Antibody side-chain swaps against a VOC domain-containing protein

The target is a VOC domain-containing protein, possibly just one domain of it. The site spans helices, strands and loops, and presents both acidic and basic side chains to the binder, an antibody Fv.

Target sequence: MNLKLEAIIIPVADVDRAKKFYADTLGFRVDADLSRGGNSRIVQVTPPGSECSIQFGVGITPATPGTYQGTYLITTDIEATRADLVKRGVEVSEPYHFGPQGQTPGIDPQHTSYNSFLTFSDPDGNGWLIQEVKQRAPGR

Starting antibody: VH: EVQLVQSGAEVKKPGSSVKVSCKASGYTFTSYRLHWVRQAPGQGLEWIGEIYPGEPDANYNQKFKDRATLTVDKSTSTAYMELSSLRSEDTAVYYCARLVYLGYVKKWKVIWGQGTLVTVSS VL: DIQMTQSPSSVSASVGDRVTITCKASQGIAKRLAWYQQKPGKSPKLLIYAAGNLASGVPSRFSDSGSGTDFTLTISSLQPEDFATYFCQQTYDKPWTFGGGTKVEIK

Predicted starting complex, target first:
Amino acid sequence: MNLKLEAIIIPVADVDRAKKFYADTLGFRVDADLSRGGNSRIVQVTPPGSECSIQFGVGITPATPGTYQGTYLITTDIEATRADLVKRGVEVSEPYHFGPQGQTPGIDPQHTSYNSFLTFSDPDGNGWLIQEVKQRAPGR
Amino acid sequence: EVQLVQSGAEVKKPGSSVKVSCKASGYTFTSYRLHWVRQAPGQGLEWIGEIYPGEPDANYNQKFKDRATLTVDKSTSTAYMELSSLRSEDTAVYYCARLVYLGYVKKWKVIWGQGTLVTVSS
Amino acid sequence: DIQMTQSPSSVSASVGDRVTITCKASQGIAKRLAWYQQKPGKSPKLLIYAAGNLASGVPSRFSDSGSGTDFTLTISSLQPEDFATYFCQQTYDKPWTFGGGTKVEIK
């Protein structure tokens, strides 16, 4: 069986504002912006370098706008990524990592792969997590 | 301890300019946007603009665009707000502020300067 | 610009009372609303950011509700330190805009 994760649908209230955020603020590539008659609309954007896309629109999900949490993006340089998000006006979190006492403020001092995080939300409140991946685990 | 310490009160004449300073300490100055907000006596708050100190790069409320200038000096970790062509309605307390999000506990925090009273009178 | 209309302009209340303050946006702002407390001669203090998210160090007697255009701040049991002026702020679009304030005074 050969399945690939192709796209996820993110529930938004204002499609134009979501498109501005993901395309203009975050720099994701717009693949499609289609109307299907009536009030129906679907927008697809793709993070540069990813084959998995994000979709949002009108009438494409029953989920309440702003309720998605726990979706990950990755970076190889979390400090540079945070600085760029701040420059772009994204309200990005303080970094944190996991130590012997659990969640700990700050970037992992050793920059252990998978162990440094940022969070941010889109305009509707959908949550994103950014994880630093310096070296991929075997088979990933 | 994170602090934003502003310059002292100023008395100005109509038509002149004022430059308020905001010195940051206790954090990496270029890692956060700074906001400028004012409050006229007995009134609500008004957002003037924001600056990313790294480039730097400023974004202004259109109301102030032609009169306000936001700058930074990275070597002293100090932000500046200059307002020109002053009028009596510019009499206000001017604040700098920094927004902080603690994602691991999902809590927000705002660090405010102590405020700078600017009085415009003839 | 998004206009924020705050009411009432003042409230007289006693310690232990439940106080409700309302804020209305001129357009939908999702949950992009913040609440501030300000005491005379002091800088504002953040109470709630992005509706439903209590700020660091804020007591649980403060809560909010609302989405879209209509929002409320509730103080469930007023304490002596809660006599202050309260402001809402939309964080949906720049310029950020504030409500006119609500002064909570001792009866």

Nothing here is measured: every structure and every effect on binding is a computed prediction. Numbering runs sequentially along each chain rather than following an antibody scheme. Each variant is made from, and compared with, the baseline, meaning the best design so far.

1. Heavy-chain Ser31 to Asp, Tyr32 to Asn and Tyr101 to Ile accompany light-chain Tyr92 to Met. The old residues contact, respectively, target Arg82; Glu94; Ser93 and Glu94; and Asp14 and Arg17. Predicted binding is improved, and this becomes the baseline. Heavy-chain Ile101 keeps the backbone hydrogen bond to target Glu94 and adds packing against Glu91, while heavy-chain Arg98 gains a salt bridge to target Glu94. Light-chain Met92 gives up hydrogen bonds but lies against target Arg17 and Pro123. The new packing and charge pairing may help, though no single swap can be credited.

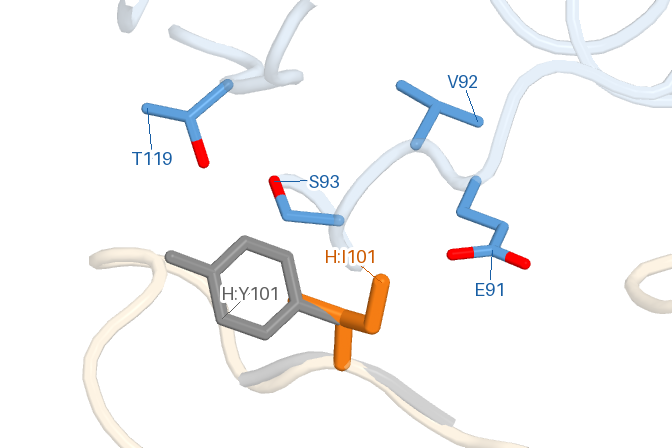
Heavy-chain Tyr101 (gray) to Ile (orange), with target Glu91, Val92 and Ser93 (blue). The close-ups each come from a single predicted structure, whose polar contacts are dashed; the text counts only contacts that most of the models share.

2. Heavy-chain Asp31 to Glu and Tyr104 to Asn alter a residue whose backbone bonds to target Arg82 and a ring grazing target Tyr96 and Gln103. Predicted binding is essentially unchanged, so the baseline stays. The backbone bond survives and heavy-chain Asn104 rests against target Tyr96, which may explain the tolerance.

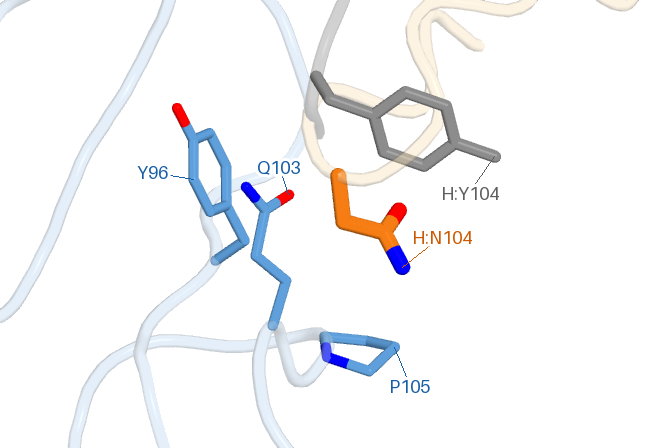
Heavy-chain Tyr104 to Asn, with target Tyr96, Gln103 and Pro105.

3. Heavy-chain Asn32 to Phe and Glu55 to Tyr join light-chain Ala30 to Tyr and Trp96 to Arg. The glutamate forms a salt bridge with target Lys87, while the others only brush the target. The set is computed to be strongly unfavorable. No reliable complex emerges, so the contacts cannot assign blame.

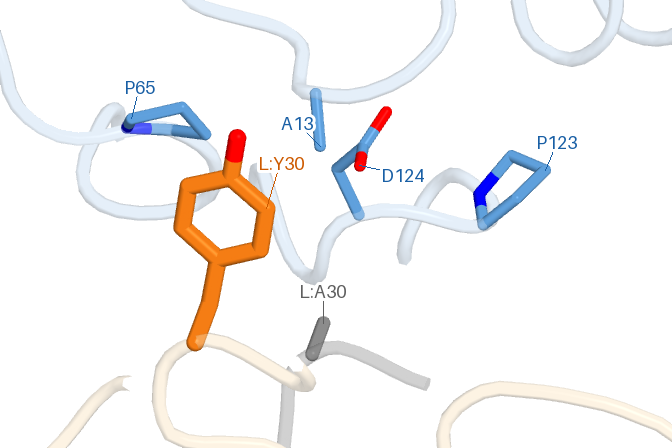
Light-chain Ala30 to Tyr, with target Pro123 and Asp124.

4. Light-chain Arg32 to Phe replaces a residue that pairs with target Glu91 and hydrogen-bonds to the backbone of Asp122 and Pro123. Predicted binding is greatly reduced, and the antibody's placement becomes uncertain. The likely reason is that phenylalanine offers neither positive charge nor side-chain hydrogen-bond donors to this oxygen-rich patch.

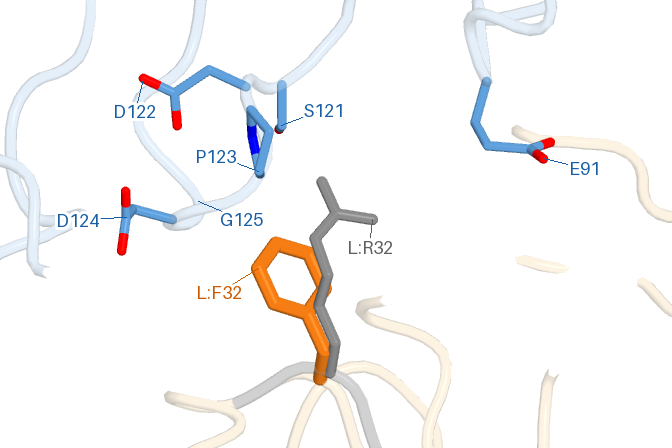
Light-chain Arg32 to Phe, with target Glu91, Asp122 and Pro123.

5. Heavy-chain Asp31 to Trp comes with heavy-chain Arg33 to Ile. The aspartate's backbone bonds to target Arg82, and the arginine bonds to the backbone of target Val86 and Lys87. The modelled interaction gets much weaker, with no dependable arrangement. Isoleucine cannot reproduce the arginine's hydrogen bonds, but tryptophan's bulk could also be responsible.

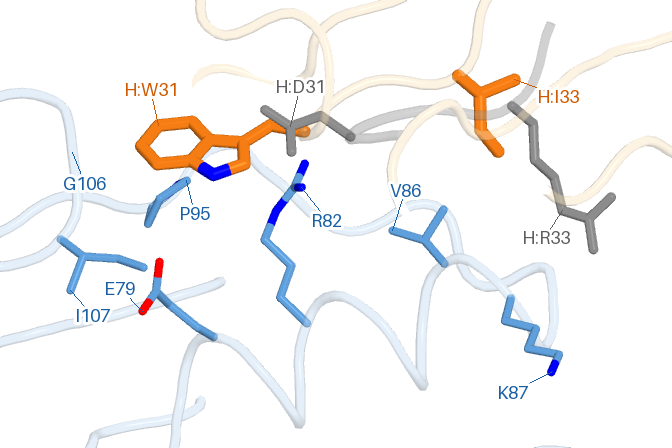
Heavy-chain Asp31 to Trp and Arg33 to Ile, with target Arg82, Val86 and Lys87.

6. Heavy-chain Asn32 to Phe is now made alone, at a position lightly touching target Arg82 and Val86. It is predicted to impair binding severely and leaves the complex unresolved, so it could suffice to explain variant 3. Size is an incomplete explanation, because the starting tyrosine fits here. Tyrosine and asparagine can both hydrogen-bond, suggesting that this charged neighborhood needs a polar group.

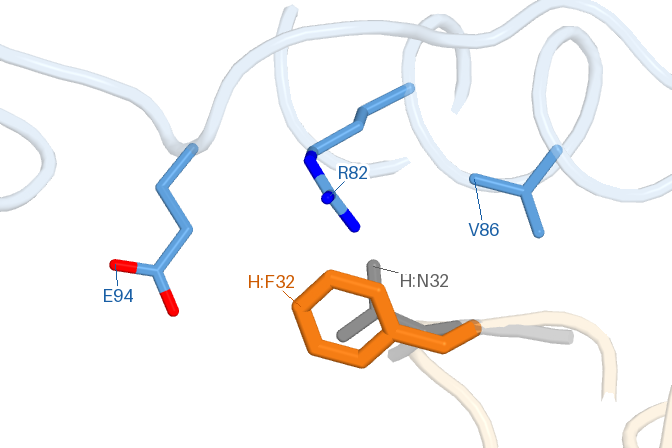
Heavy-chain Asn32 to Phe, with target Arg82, Val86 and Glu94.

7. Heavy-chain Pro53 to Thr changes a CDR-H2 residue with no consistent target contact. The swap is computed to be favorable and is carried forward. Threonine makes no stable contact either, but heavy-chain Asp31 trades its backbone bond for packing against target Ala83, and heavy-chain Asn32 gains a hydrogen bond to target Arg82. Some packing against target Lys87 and Gly89 is lost. Removing proline's backbone constraint may let neighboring loops settle differently.

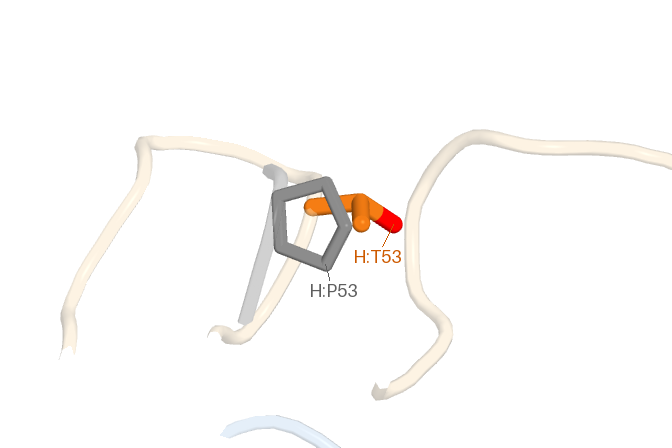
A close-up of heavy-chain Pro53 to Thr.

8. Heavy-chain Tyr104 to His and Val105 to Thr both lie in CDR-H3. The tyrosine rests on target Tyr96 and Gln103, whereas the valine has no regular partner. The modelled interaction gets stronger, and both swaps enter the baseline. The histidine keeps those contacts and adds target Pro105. Heavy-chain Lys106 moves its hydrogen bond from target Gln69 to Tyr96, and light-chain Arg32 gains one to the backbone of target Ser121. Either swap might be seating the loop better.

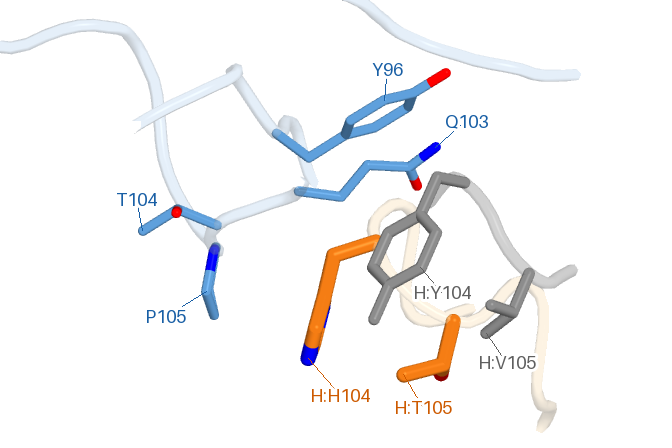
Heavy-chain Tyr104 to His and Val105 to Thr, the old binder overlaid on the new pose, with target Tyr96, Gln103 and Pro105.

9. Heavy-chain Tyr52 to Trp enlarges a ring lying against target Val86 and Lys87. Predicted binding is reduced. Tryptophan touches the same residues, while heavy-chain Asp31 leaves target Ala83 and regains its bond to Arg82. The larger ring may shift the fit, but the contacts give no clear explanation.

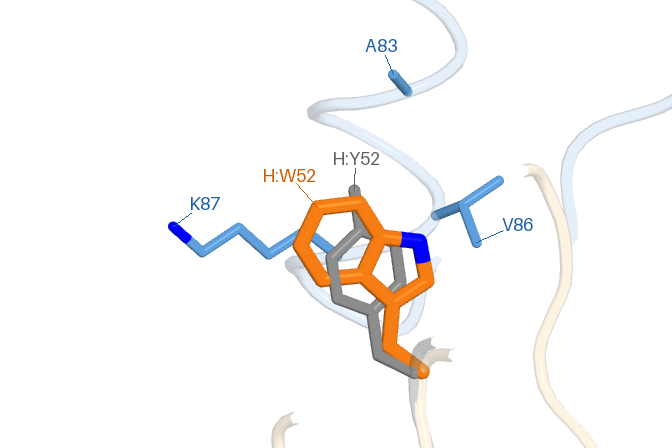
Heavy-chain Tyr52 to Trp, with target Ala83, Val86 and Lys87.

10. Heavy-chain Asp31 to Thr, Tyr52 to Glu and Ile101 to Phe accompany light-chain Arg32 to His. The old residues' partners include target Ala83, Val86, Lys87, Glu91 and Ser93. The combination is computed to be highly unfavorable, and no trustworthy structure results. Histidine, shorter and mostly neutral, probably cannot replace the arginine's salt bridge to target Glu91, though any of these swaps may contribute.

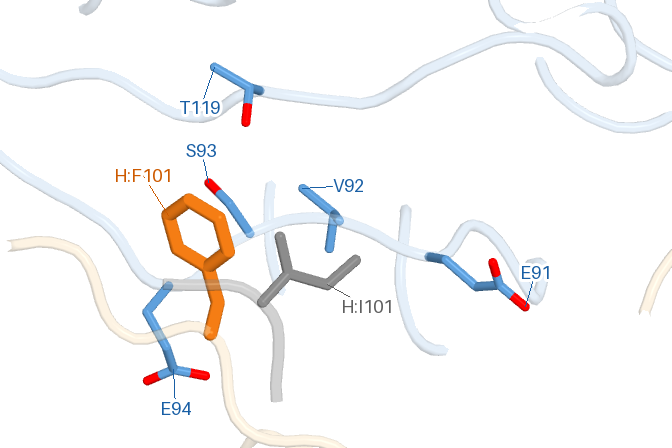
Heavy-chain Ile101 to Phe, overlaid on the earlier pose, with target Glu91, Ser93 and Glu94.

11. Heavy-chain Trp108 to Arg replaces a ring that skims target Glu91. Predicted binding stays about level, and the swap is not kept. The arginine forms a salt bridge with that glutamate, but heavy-chain Lys106 loses its contacts with target Tyr96 and Thr119. Gain and loss may cancel, which is why the whole interface needs checking after a local change.

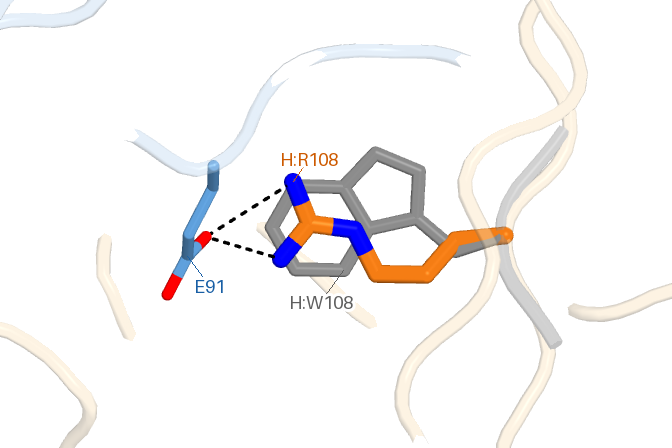
Heavy-chain Trp108 to Arg, with target Glu91.

12. Heavy-chain Tyr52 to Asn puts a small amide where the ring meets target Val86 and Lys87. The modelled interaction gets far weaker. Asparagine scarcely reaches either residue, and a restored salt bridge between heavy-chain Glu55 and target Lys87 does not compensate. The ring probably matters because it covers nonpolar surface on this helix.

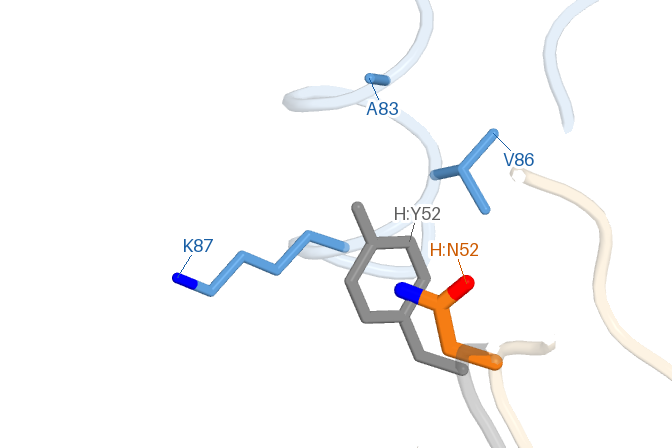
Heavy-chain Tyr52 to Asn, with target Ala83, Val86 and Lys87.

13. Heavy-chain Tyr52 to Phe, at the same helix contact, is paired with light-chain Gly28 to Tyr, where the glycine backbone bonds to target Arg17. Predicted binding is about the same, so the baseline stands. Phenylalanine preserves the packing, suggesting that the hydroxyl is dispensable. Light-chain Tyr28 exchanges the backbone bond for contacts with target Ala13 and Asp124, so offsetting effects remain possible.

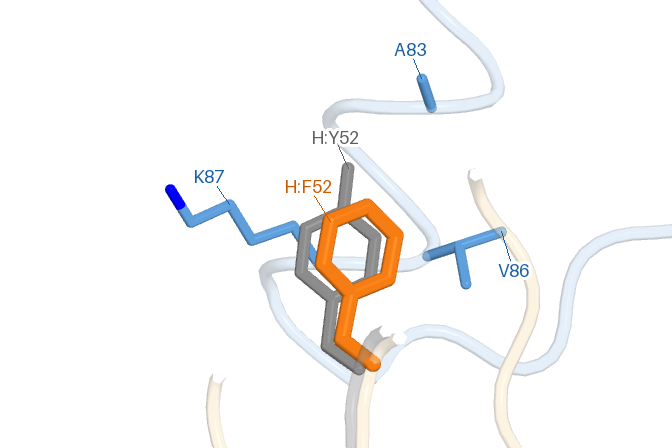
Heavy-chain Tyr52 to Phe, with target Ala83, Val86 and Lys87.

14. Heavy-chain Asn32 to Asp joins light-chain Arg32 to Lys. The asparagine bonds to target Arg82, and the arginine engages target Glu91 and the backbone from Ser121 to Pro123. The pair is predicted to impair binding. Aspartate loses the hydrogen bond despite its complementary charge, while lysine loses the salt bridge and keeps a backbone bond only to target Asp122. Arginine's broad, branched tip probably spans partners that lysine cannot, although neither swap is isolated.

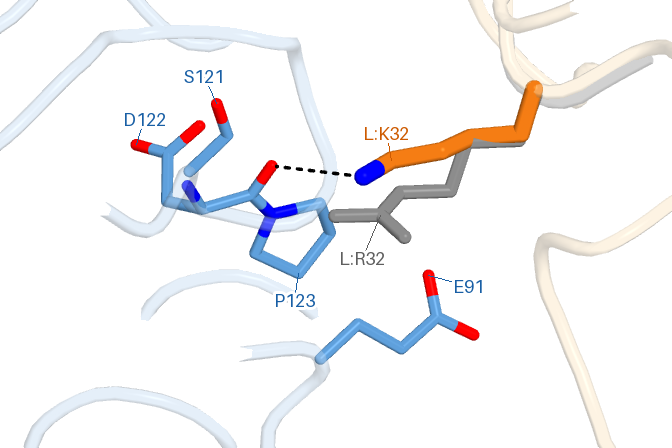
Light-chain Arg32 to Lys, with target Glu91, Ser121, Asp122 and Pro123.

15. Heavy-chain Ile101 to Tyr and Gly103 to Asn come with light-chain Met92 to Tyr and Trp96 to Arg. Both heavy-chain residues pair backbone to backbone with target Glu94; the methionine contacts target Arg17 and Pro123, and the tryptophan grazes Glu91. Predicted binding is sharply reduced, with no credible placement. Both tyrosines are accommodated in the starting design, so suspicion falls more on the other two swaps.

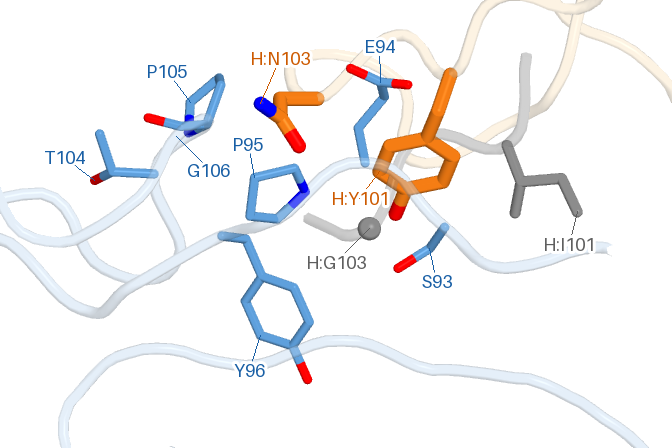
Heavy-chain Ile101 to Tyr and Gly103 to Asn, overlaid on the earlier pose, with target Ser93, Glu94 and Tyr96.

16. Heavy-chain His104 to Tyr and Trp108 to Tyr change one ring against target Tyr96, Gln103 and Pro105, and another just reaching target Glu91. The pair is computed to be roughly neutral and is not adopted. Heavy-chain Tyr108 hydrogen-bonds to the glutamate, but contact with target Pro105 goes, as do those of heavy-chain Lys106 with target Tyr96 and Thr119. This looks like another even trade.

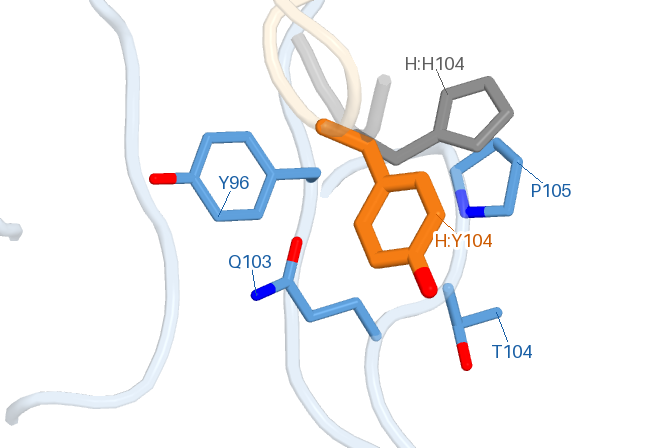
Heavy-chain His104 to Tyr, with target Tyr96, Gln103 and Pro105.

17. Heavy-chain Tyr52 to His and Gly103 to Leu alter the ring against target Val86 and Lys87 and a backbone partner of target Glu94. The modelled interaction gets much weaker, and the bound geometry is uncertain. Leucine may disturb a loop shape that glycine permits, consistent with variant 15, or histidine may cover the helix poorly.

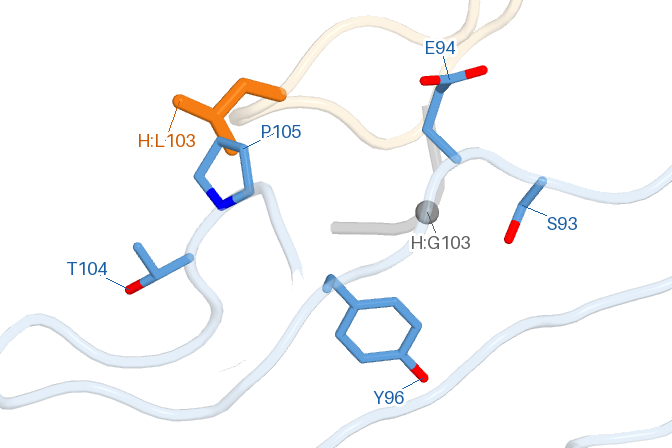
Heavy-chain Gly103 to Leu, overlaid on the earlier pose, with target Ser93, Glu94 and Tyr96.

The best design is variant 8, whose predicted binding is greatly improved over the start. It carries heavy-chain Ser31 to Asp, Tyr32 to Asn, Pro53 to Thr, Tyr101 to Ile, Tyr104 to His and Val105 to Thr, plus light-chain Tyr92 to Met.

Final antibody: VH: EVQLVQSGAEVKKPGSSVKVSCKASGYTFTDNRLHWVRQAPGQGLEWIGEIYTGEPDANYNQKFKDRATLTVDKSTSTAYMELSSLRSEDTAVYYCARLVILGHTKKWKVIWGQGTLVTVSS VL: DIQMTQSPSSVSASVGDRVTITCKASQGIAKRLAWYQQKPGKSPKLLIYAAGNLASGVPSRFSDSGSGTDFTLTISSLQPEDFATYFCQQTMDKPWTFGGGTKVEIK

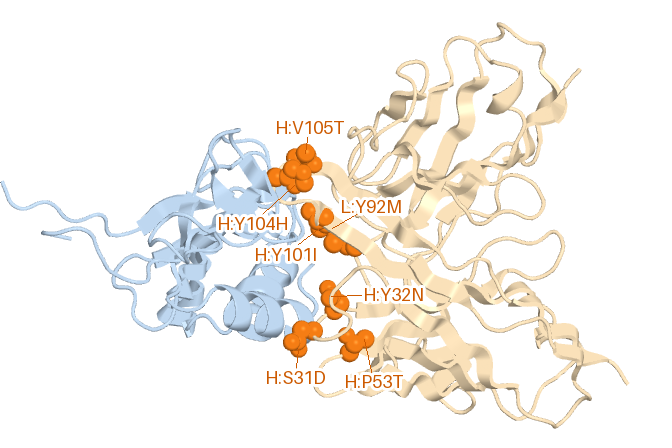
The final complex, with the target pale blue, the antibody pale orange and side chains that differ from the start as orange spheres.

Against this target, the predictions most clearly favor light-chain Arg32 bridging target Glu91 and the backbone from Ser121 to Pro123, a tyrosine-sized aromatic ring at heavy-chain position 52 against target Val86 and Lys87, and a neutral polar residue at heavy-chain position 32 near target Arg82. They also prefer threonine to proline at heavy-chain position 53, apparently for indirect reasons.

On evidence from combined swaps only, they favor keeping heavy-chain Arg33 against the target helix backbone, heavy-chain Ile101 and Gly103 along the backbone of target Glu94, and heavy-chain His104, paired with Thr105, beside target Tyr96. They disfavor phenylalanine at position 32 of either antibody chain, and an oversized ring or small polar residue at heavy-chain position 52. Extra polar bonds to target Glu91 from heavy-chain position 108 bring no predicted gain.